# Redesigning an antibody against a pentapeptide repeat protein

The target is a pentapeptide repeat-containing protein from Eubacteriales, possibly a single domain of it.

Target sequence: MCKFTISGECFFEECSLKGCNFKDINFASTQFNRCNLSKADFRGAYGYNIDINSNILKKAKFSFPEVTSLLSSLDIIID

Starting antibody Fv, with heavy and light chains each numbered sequentially: VH: QVQLQESGAEVMKPGASVKISCKATGYSITDAYTEWVKQRPGHGLEWIGEIIVEEDVTYYNEKFKGKATFTADTSSNTAYMQLSSLTSEDSAVYYCARYRGGTSYWGQGTTLTVSS VL: DIELTQSPATLSVTPGDSVSLSCRASQSISFLLHWYQQKSHESPRLLIKYADELESGIPSRFSGSGSGTDFTLSINSVETEDFGMYFCQQTKKAPYTFGGGTKLEIK

Predicted starting complex, target first:
Amino acid sequence: MCKFTISGECFFEECSLKGCNFKDINFASTQFNRCNLSKADFRGAYGYNIDINSNILKKAKFSFPEVTSLLSSLDIIID
Amino acid sequence: QVQLQESGAEVMKPGASVKISCKATGYSITDAYTEWVKQRPGHGLEWIGEIIVEEDVTYYNEKFKGKATFTADTSSNTAYMQLSSLTSEDSAVYYCARYRGGTSYWGQGTTLTVSS
Amino acid sequence: DIELTQSPATLSVTPGDSVSLSCRASQSISFLLHWYQQKSHESPRLLIKYADELESGIPSRFSGSGSGTDFTLSINSVETEDFGMYFCQQTKKAPYTFGGGTKLEIK
Repeated sequence: MCKFTISGECFFEECSLKGCNFKDINFASTQFNRCNLSKADFRGAYGYNIDINSNILKKAKFSFPEVTSLLSSLDIIID
Repeated sequence: QVQLQESGAEVMKPGASVKISCKATGYSITDAYTEWVKQRPGHGLEWIGEIIVEEDVTYYNEKFKGKATFTADTSSNTAYMQLSSLTSEDSAVYYCARYRGGTSYWGQGTTLTVSS
Repeated sequence: DIELTQSPATLSVTPGDSVSLSCRASQSISFLLHWYQQKSHESPRLLIKYADELESGIPSRFSGSGSGTDFTLSINSVETEDFGMYFCQQTKKAPYTFGGGTKLEIK
């Protein structure tokens, strides 16, 4: 279900998006929460906010360098 | 109608293991997440974790890693939680629940008493 | 972990009073907060989902509001069946923690 915050941000909550084609999409900071993203295709996409600890990402496809945004889930320092 | 039926109350000795069952009717456990929650007297509710049967994925609250293990049997439409190395701190009511944007269906609770 | 602080711990009221229960998160959880009622010897019952959406079958005297870190459950004209425990839960980030609860009791 896509929901909007007060600021107008889109939020995917509890969505089955397995195998979806999201290639080249600008997600504009859209958050994914408790979604099944297995086999979803994010190659060329950007602006997504995906917590690896709350979404299923089995065999999801991503492109470098944008895939490094997933590392934010690890609370590490990248310099 | 959707219903979750848990196994009955258990009295166990420290160091033992117990397996609590959660039989679902009215839906397939492959179509929803199954949550496990602990409630001790005088304490609130603690999320133990969940099993996502469709994707064969389990998530555990770090506090319960090594304590709780989730499994499921799709042929009987039943989820299970095993608690190992029981101590008195494990005495509680344990709920299974179906997650669908908040947790709208709960088992009746399984009371576990661990005493020496 | 995201901590949820519920206040007050206990709220004593007379049937017919209108009340508000608070739940405050230690960090933003957007609208991913749910409210439950639990009566003695019963399983929790979902009242409000996603901060402000009334669950089917729940009386309209219950309502929810808030986003971010501050959330409120309101009961307009408390009925005798409403006494019990109320819990909030966040589902923004695992572990999906619950608040400590507010006991609503008859004065």

All structures and binding effects described here come from computation, not from experiment.

## Trial 1: heavy E55Y, heavy R100K, light S30V

Heavy Glu55, in CDR-H2, forms a salt bridge with target Lys18 and hydrogen bonds with Asn36 and Ser38. Heavy Arg100 grazes target Glu14, and light Ser30 rests against target Phe11.

The variant is a poorer predicted binder than the starting design, which remains the template. It cannot be placed reliably on the target. Losing the well-connected carboxylate is a plausible cause, though the swaps are not separated.

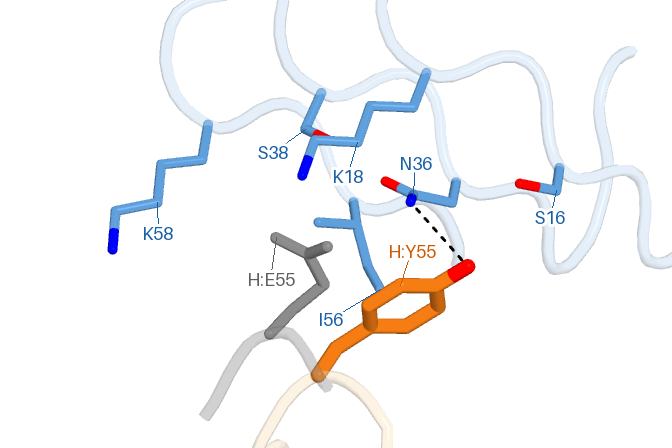
Heavy E55Y near target Lys18, Asn36 and Ser38, with the old side chain gray, the new one orange and target residues blue. Throughout, dashed lines are the polar contacts of just the one model drawn; the text follows the consensus of the predictions, so the two can differ.

## Trial 2: heavy R100L, light K93W

Heavy Arg100 and light Lys93 only brush target Glu14 and Asp51, respectively.

Predicted affinity is lower, and the template stands. The modelled complex is uncertain, so contacts offer no explanation, although both swaps remove a positive charge near an acidic target residue.

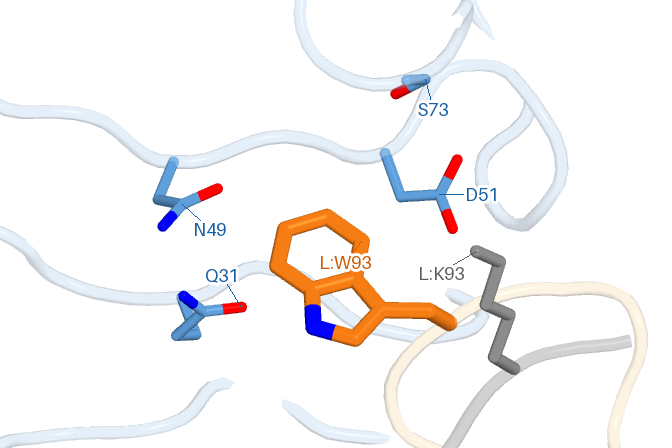
Light K93W near target Gln31, Asn49 and Asp51.

## Trial 3: heavy Y33E, heavy G101H

Heavy Tyr33 lies loosely beside target Arg34 and Ile56. Heavy Gly101, in CDR-H3, reaches target Glu14 through a backbone hydrogen bond.

The pair brings a predicted gain and becomes the template. Heavy His101 keeps the backbone bond while its side chain lies against Glu14 and hydrogen-bonds to it. Heavy Glu33 only skims Arg34, so the histidine is the likelier contributor.

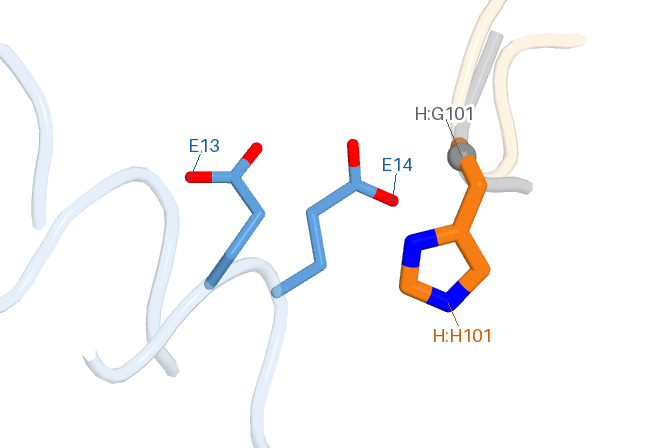
Heavy G101H beside target Glu13 and Glu14.

## Trial 4: heavy Y59W, light T91N, light K92R

Heavy Tyr59 hydrogen-bonds to the backbone of target Asn55. In CDR-L3, the backbone of light Thr91 bonds to target Asn33, while light Lys92 has only marginal contacts nearby.

This is a better predicted binder, and all three swaps carry forward. Heavy Trp59 lies against target Asn53, and light Arg92 bonds to target Gln31. Light Asn91 retains the backbone bond and adds hydrogen bonds to target Glu13 and Arg34. An amide both donates and accepts, which may suit these oppositely charged neighbors.

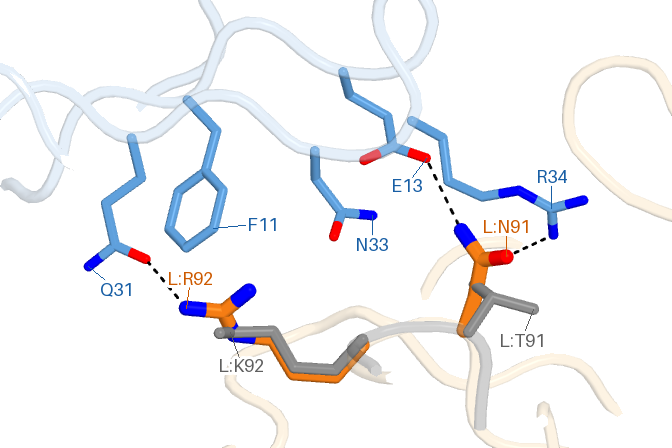
Light T91N and K92R with target Glu13, Gln31, Asn33 and Arg34.

## Trial 5: heavy Y99H, light N91L, light Y96V

Heavy Tyr99, light Asn91 and light Tyr96 all touch target Arg34. The first also bonds to target Glu14, and the second to Glu13 and Asn33.

A large predicted loss follows, and the swaps are dropped. No dependable complex emerges. Leucine and valine cannot form side-chain hydrogen bonds, so the surroundings of Arg34 probably become too nonpolar.

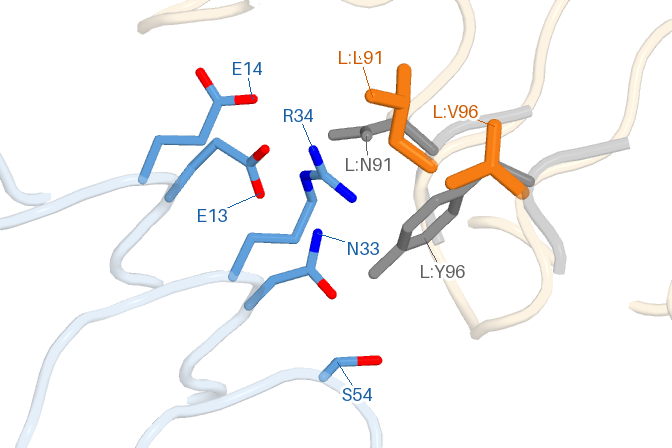
Light N91L and Y96V near target Glu13, Asn33 and Arg34.

## Trial 6: heavy E55D, heavy D56Y, heavy Y99T

Heavy Glu55 engages target Lys18, Asn36 and Ser38, while heavy Asp56 grazes target Lys58. Heavy Tyr99 contacts target Glu14 and Arg34.

Predicted affinity is lower, so the template is kept. The shorter heavy Asp55 preserves the salt bridge but misses Ser38. Heavy Tyr56 adds no contact, and heavy Thr99 loses Glu14 and scarcely reaches Arg34. These small losses may add up.

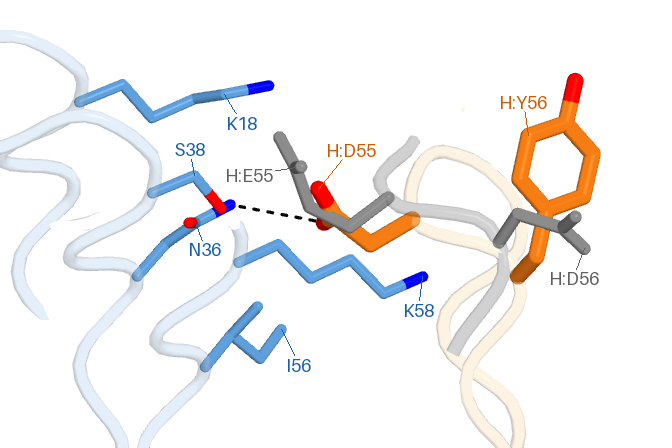
Heavy E55D and D56Y with target Lys18, Asn36, Ser38 and Lys58.

## Trial 7: heavy E33T, light A94K

In the current template's model, heavy Glu33 forms a salt bridge with target Arg34. Light Ala94 hardly reaches target Asn53.

The result is a better predicted binder and the new template. Light Lys94 is long enough to hydrogen-bond to the backbone of Asn53. Heavy Thr33 gives up the salt bridge, but heavy Glu35 forms one with Arg34, which may compensate.

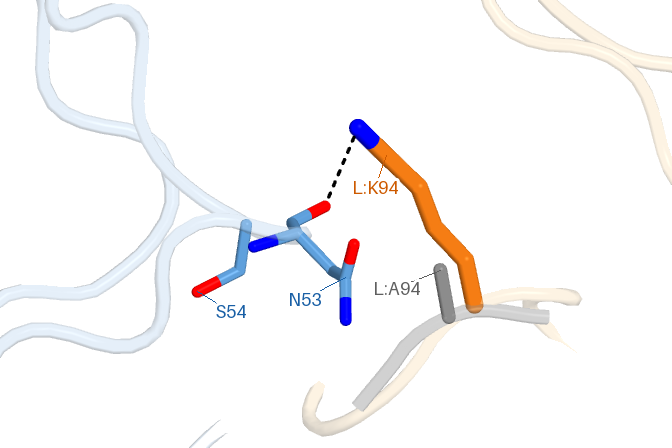
Light A94K beside target Asn53 and Ser54.

## Trial 8: light L32R, light R92T

Light Leu32 lies against target Phe11, Glu13 and Asn33. Light Arg92 touches Phe11 and bonds to target Gln31.

Predicted affinity is much lower, and neither swap is kept. Light Arg32 gains a salt bridge with Glu13, but both positions lose Phe11, the Gln31 bond disappears, and light Asn91 loses its bonds to Asn33 and Arg34. The new charge pair apparently cannot repay this disruption.

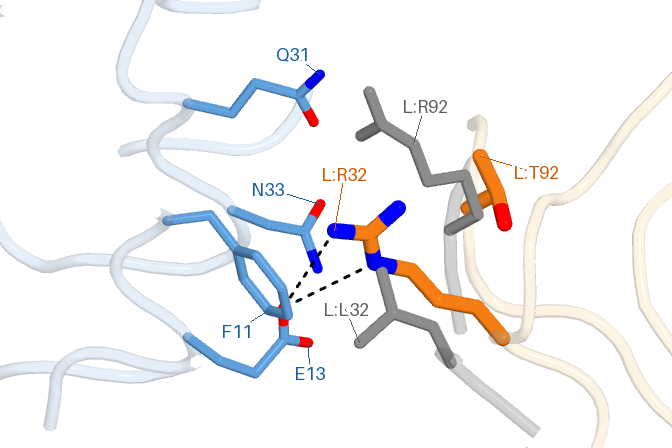
Light L32R and R92T with target Phe11, Glu13, Gln31 and Asn33.

## Trial 9: light S30G, light Y50F, light D52I

Light Ser30 touches target Phe11. In CDR-L2, light Tyr50 contacts target Met1 and hydrogen-bonds to Glu13, while light Asp52 grazes target Lys3.

This variant is a far poorer predicted binder and is set aside. Light Gly30 and Ile52 make no lasting contact. Light Phe50 rests against Lys3 and Glu13 but lacks the hydroxyl for a hydrogen bond. Reduced contact along this face may explain the loss.

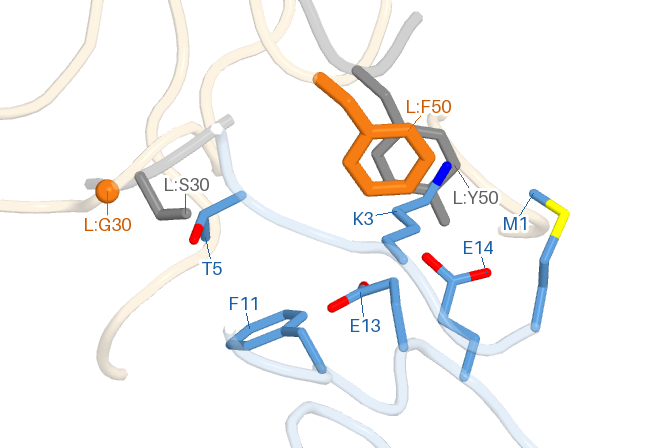
Light Y50F and S30G with target Lys3, Phe11 and Glu13.

## Trial 10: light Y50E, light Y96W

Light Tyr50 lies against target Met1 and Glu13, and light Tyr96 against target Arg34.

The predicted loss is large, leaving the template unchanged. Light Trp96 still contacts Arg34. Light Glu50 pairs with target Lys3 but also sits close to target Glu13 and Glu14, where repulsion probably outweighs the salt bridge.

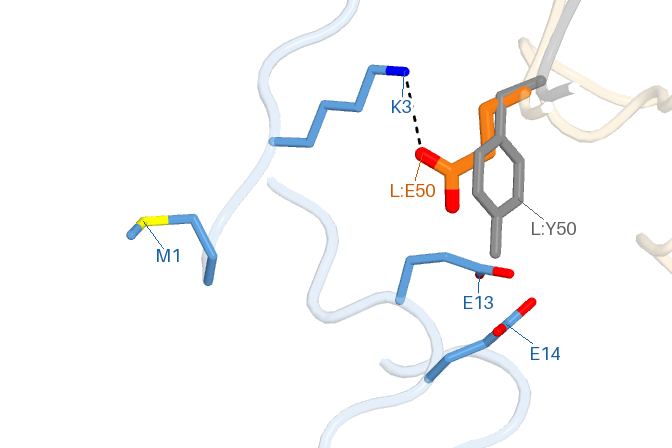
Light Y50E among target Lys3, Glu13 and Glu14.

## Trial 11: heavy Y99S, light S30W, light E55M

Heavy Tyr99 rests against target Glu14 and Arg34, and light Ser30 against target Phe11. Light Glu55 has no lasting target contact.

Predicted affinity is higher, and the three swaps enter the template. Light Trp30 spreads across target Phe11, Gln31 and Asn33, and neighboring light Phe31 now reaches Phe4 and Ile6. Heavy Ser99 hydrogen-bonds to Arg34, while light Met55 stays out of contact. Broader coverage of the target's strands is a likely benefit, though no swap is isolated.

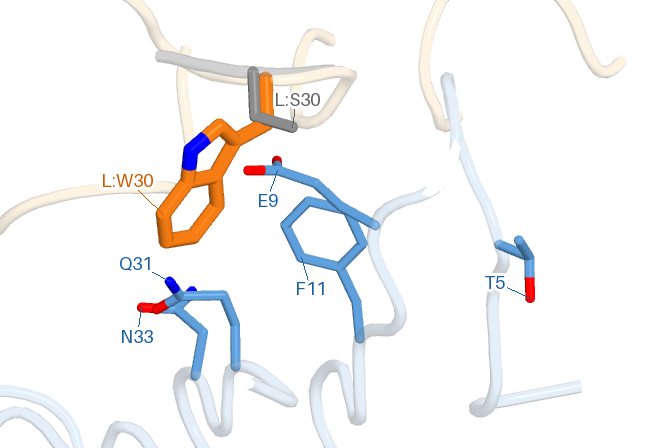
Light S30W with target Phe11, Gln31 and Asn33.

## Trial 12: heavy S99D, heavy R100K, light R92T

Heavy Ser99 bonds to target Arg34. Heavy Arg100 only brushes target Glu14, and light Arg92 now merely grazes target Asn33.

The outcome is a large predicted loss, so the template stays. Heavy Asp99 forms a salt bridge with Arg34 but crowds the like-charged Glu14, a probable cost. Heavy Lys100 and light Thr92 remain peripheral, although each has already appeared in a poorer variant and may share the blame.

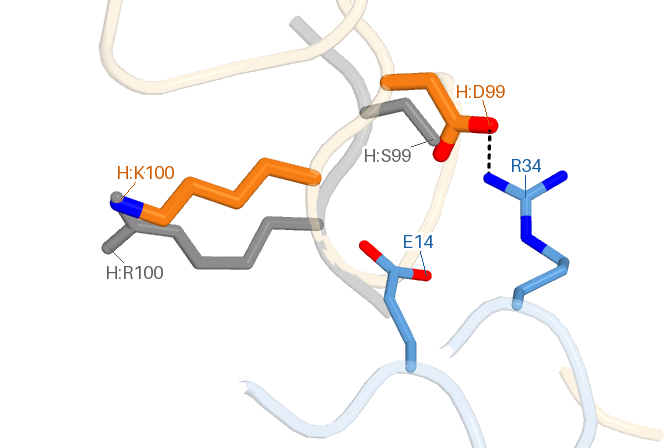
Heavy S99D and R100K near target Glu14 and Arg34.

## Trial 13: heavy E35T, light Y50D

Heavy Glu35 now has only slight contact with target Arg34. Light Tyr50 lies against target Phe4 and Glu13.

The pair makes a much poorer predicted binder and is discarded. Light Asp50 trades the ring's contacts for a salt bridge with target Lys3. Heavy Thr35 is out of reach, and heavy Ser99 loses its bond to Arg34. As in trial 10, an acid seems a weak substitute for this tyrosine.

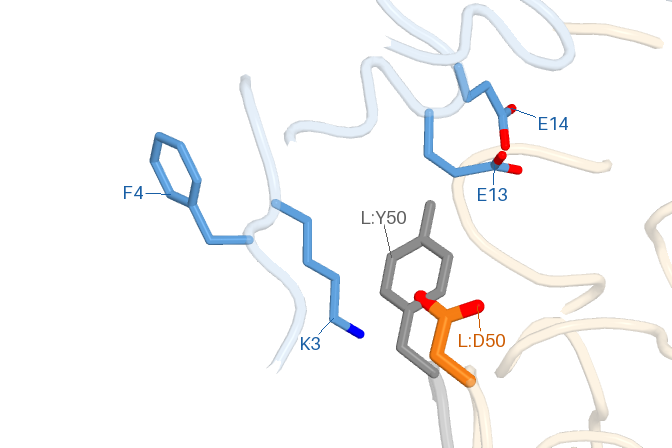
Light Y50D with target Lys3, Phe4, Glu13 and Glu14.

## Trial 14: light F31Y, light N91L

Light Phe31 sits against target Phe4, Ile6 and Phe11. Light Asn91 bonds to target Asn33 and Arg34.

Predicted affinity is far lower, and the template is retained. The binding geometry is unresolved. A hydroxyl may fit badly in the hydrophobic patch, while leucine again removes a polar partner of Arg34.

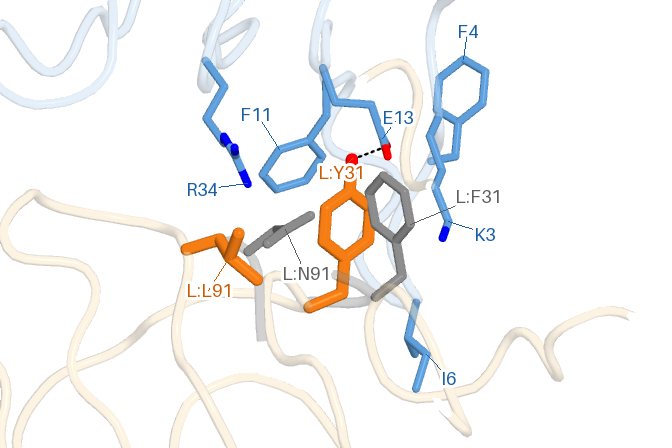
Light F31Y and N91L with target Phe4, Ile6, Phe11 and Arg34.

## Trial 15: heavy E50H, light F31Y

Heavy Glu50 forms a salt bridge with target Arg34, and light Phe31 covers the same hydrophobic patch.

A large predicted loss results, and both swaps are rejected. Again, no trustworthy complex is obtained. Histidine removes the negative charge facing Arg34, but F31Y is shared with trial 14 and could contribute to both losses.

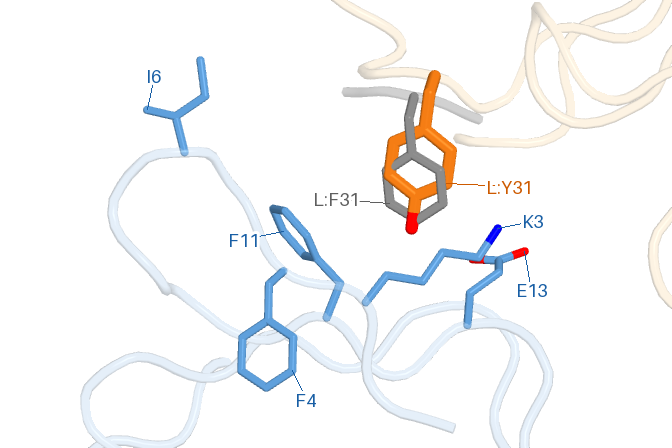
Light F31Y near target Phe4, Ile6 and Phe11.

## What this target wants from a binder

The best design comes from trial 11 and is a far better predicted binder than the start, with a confidently modelled interface. It carries heavy Y33T, Y59W, Y99S and G101H, plus light S30W, E55M, T91N, K92R and A94K.

Final sequences: VH: QVQLQESGAEVMKPGASVKISCKATGYSITDATTEWVKQRPGHGLEWIGEIIVEEDVTWYNEKFKGKATFTADTSSNTAYMQLSSLTSEDSAVYYCARSRHGTSYWGQGTTLTVSS VL: DIELTQSPATLSVTPGDSVSLSCRASQSIWFLLHWYQQKSHESPRLLIKYADELMSGIPSRFSGSGSGTDFTLSINSVETEDFGMYFCQQNRKKPYTFGGGTKLEIK

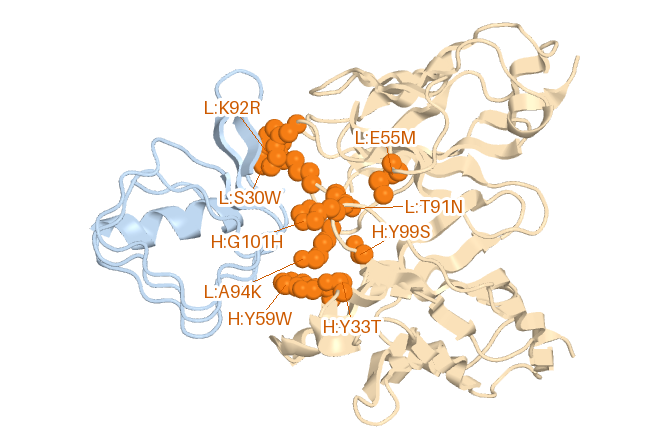
The final complex, with the target pale blue, the binder pale orange and changed side chains as orange spheres.

Because swaps were tested in groups, preferences at single positions are inferences. Around target Arg34, the predictions favor an acid at heavy 50, neutral hydrogen-bonding residues at heavy 99 and light 91, and tyrosine at light 96. Heavy Glu55 offers the charge and reach for target Lys18, Asn36 and Ser38, while heavy His101 suits target Glu14.

On the target's strands, the predictions favor light Trp30, Phe31, Leu32 and Tyr50, which together cover Phe4, Ile6, Phe11, Glu13 and Asn33. Heavy Ile52 and Val57 supply nonpolar contact with target Ile56, and heavy Trp59 and light Lys94 engage target Asn53.

The predictions argue against acids at light 50 or heavy 99, near target Glu13 and Glu14, and against leucine at light 91, tyrosine at light 31 or threonine at light 92. A new salt bridge is worth little in these models when it displaces close packing or brings like charges together.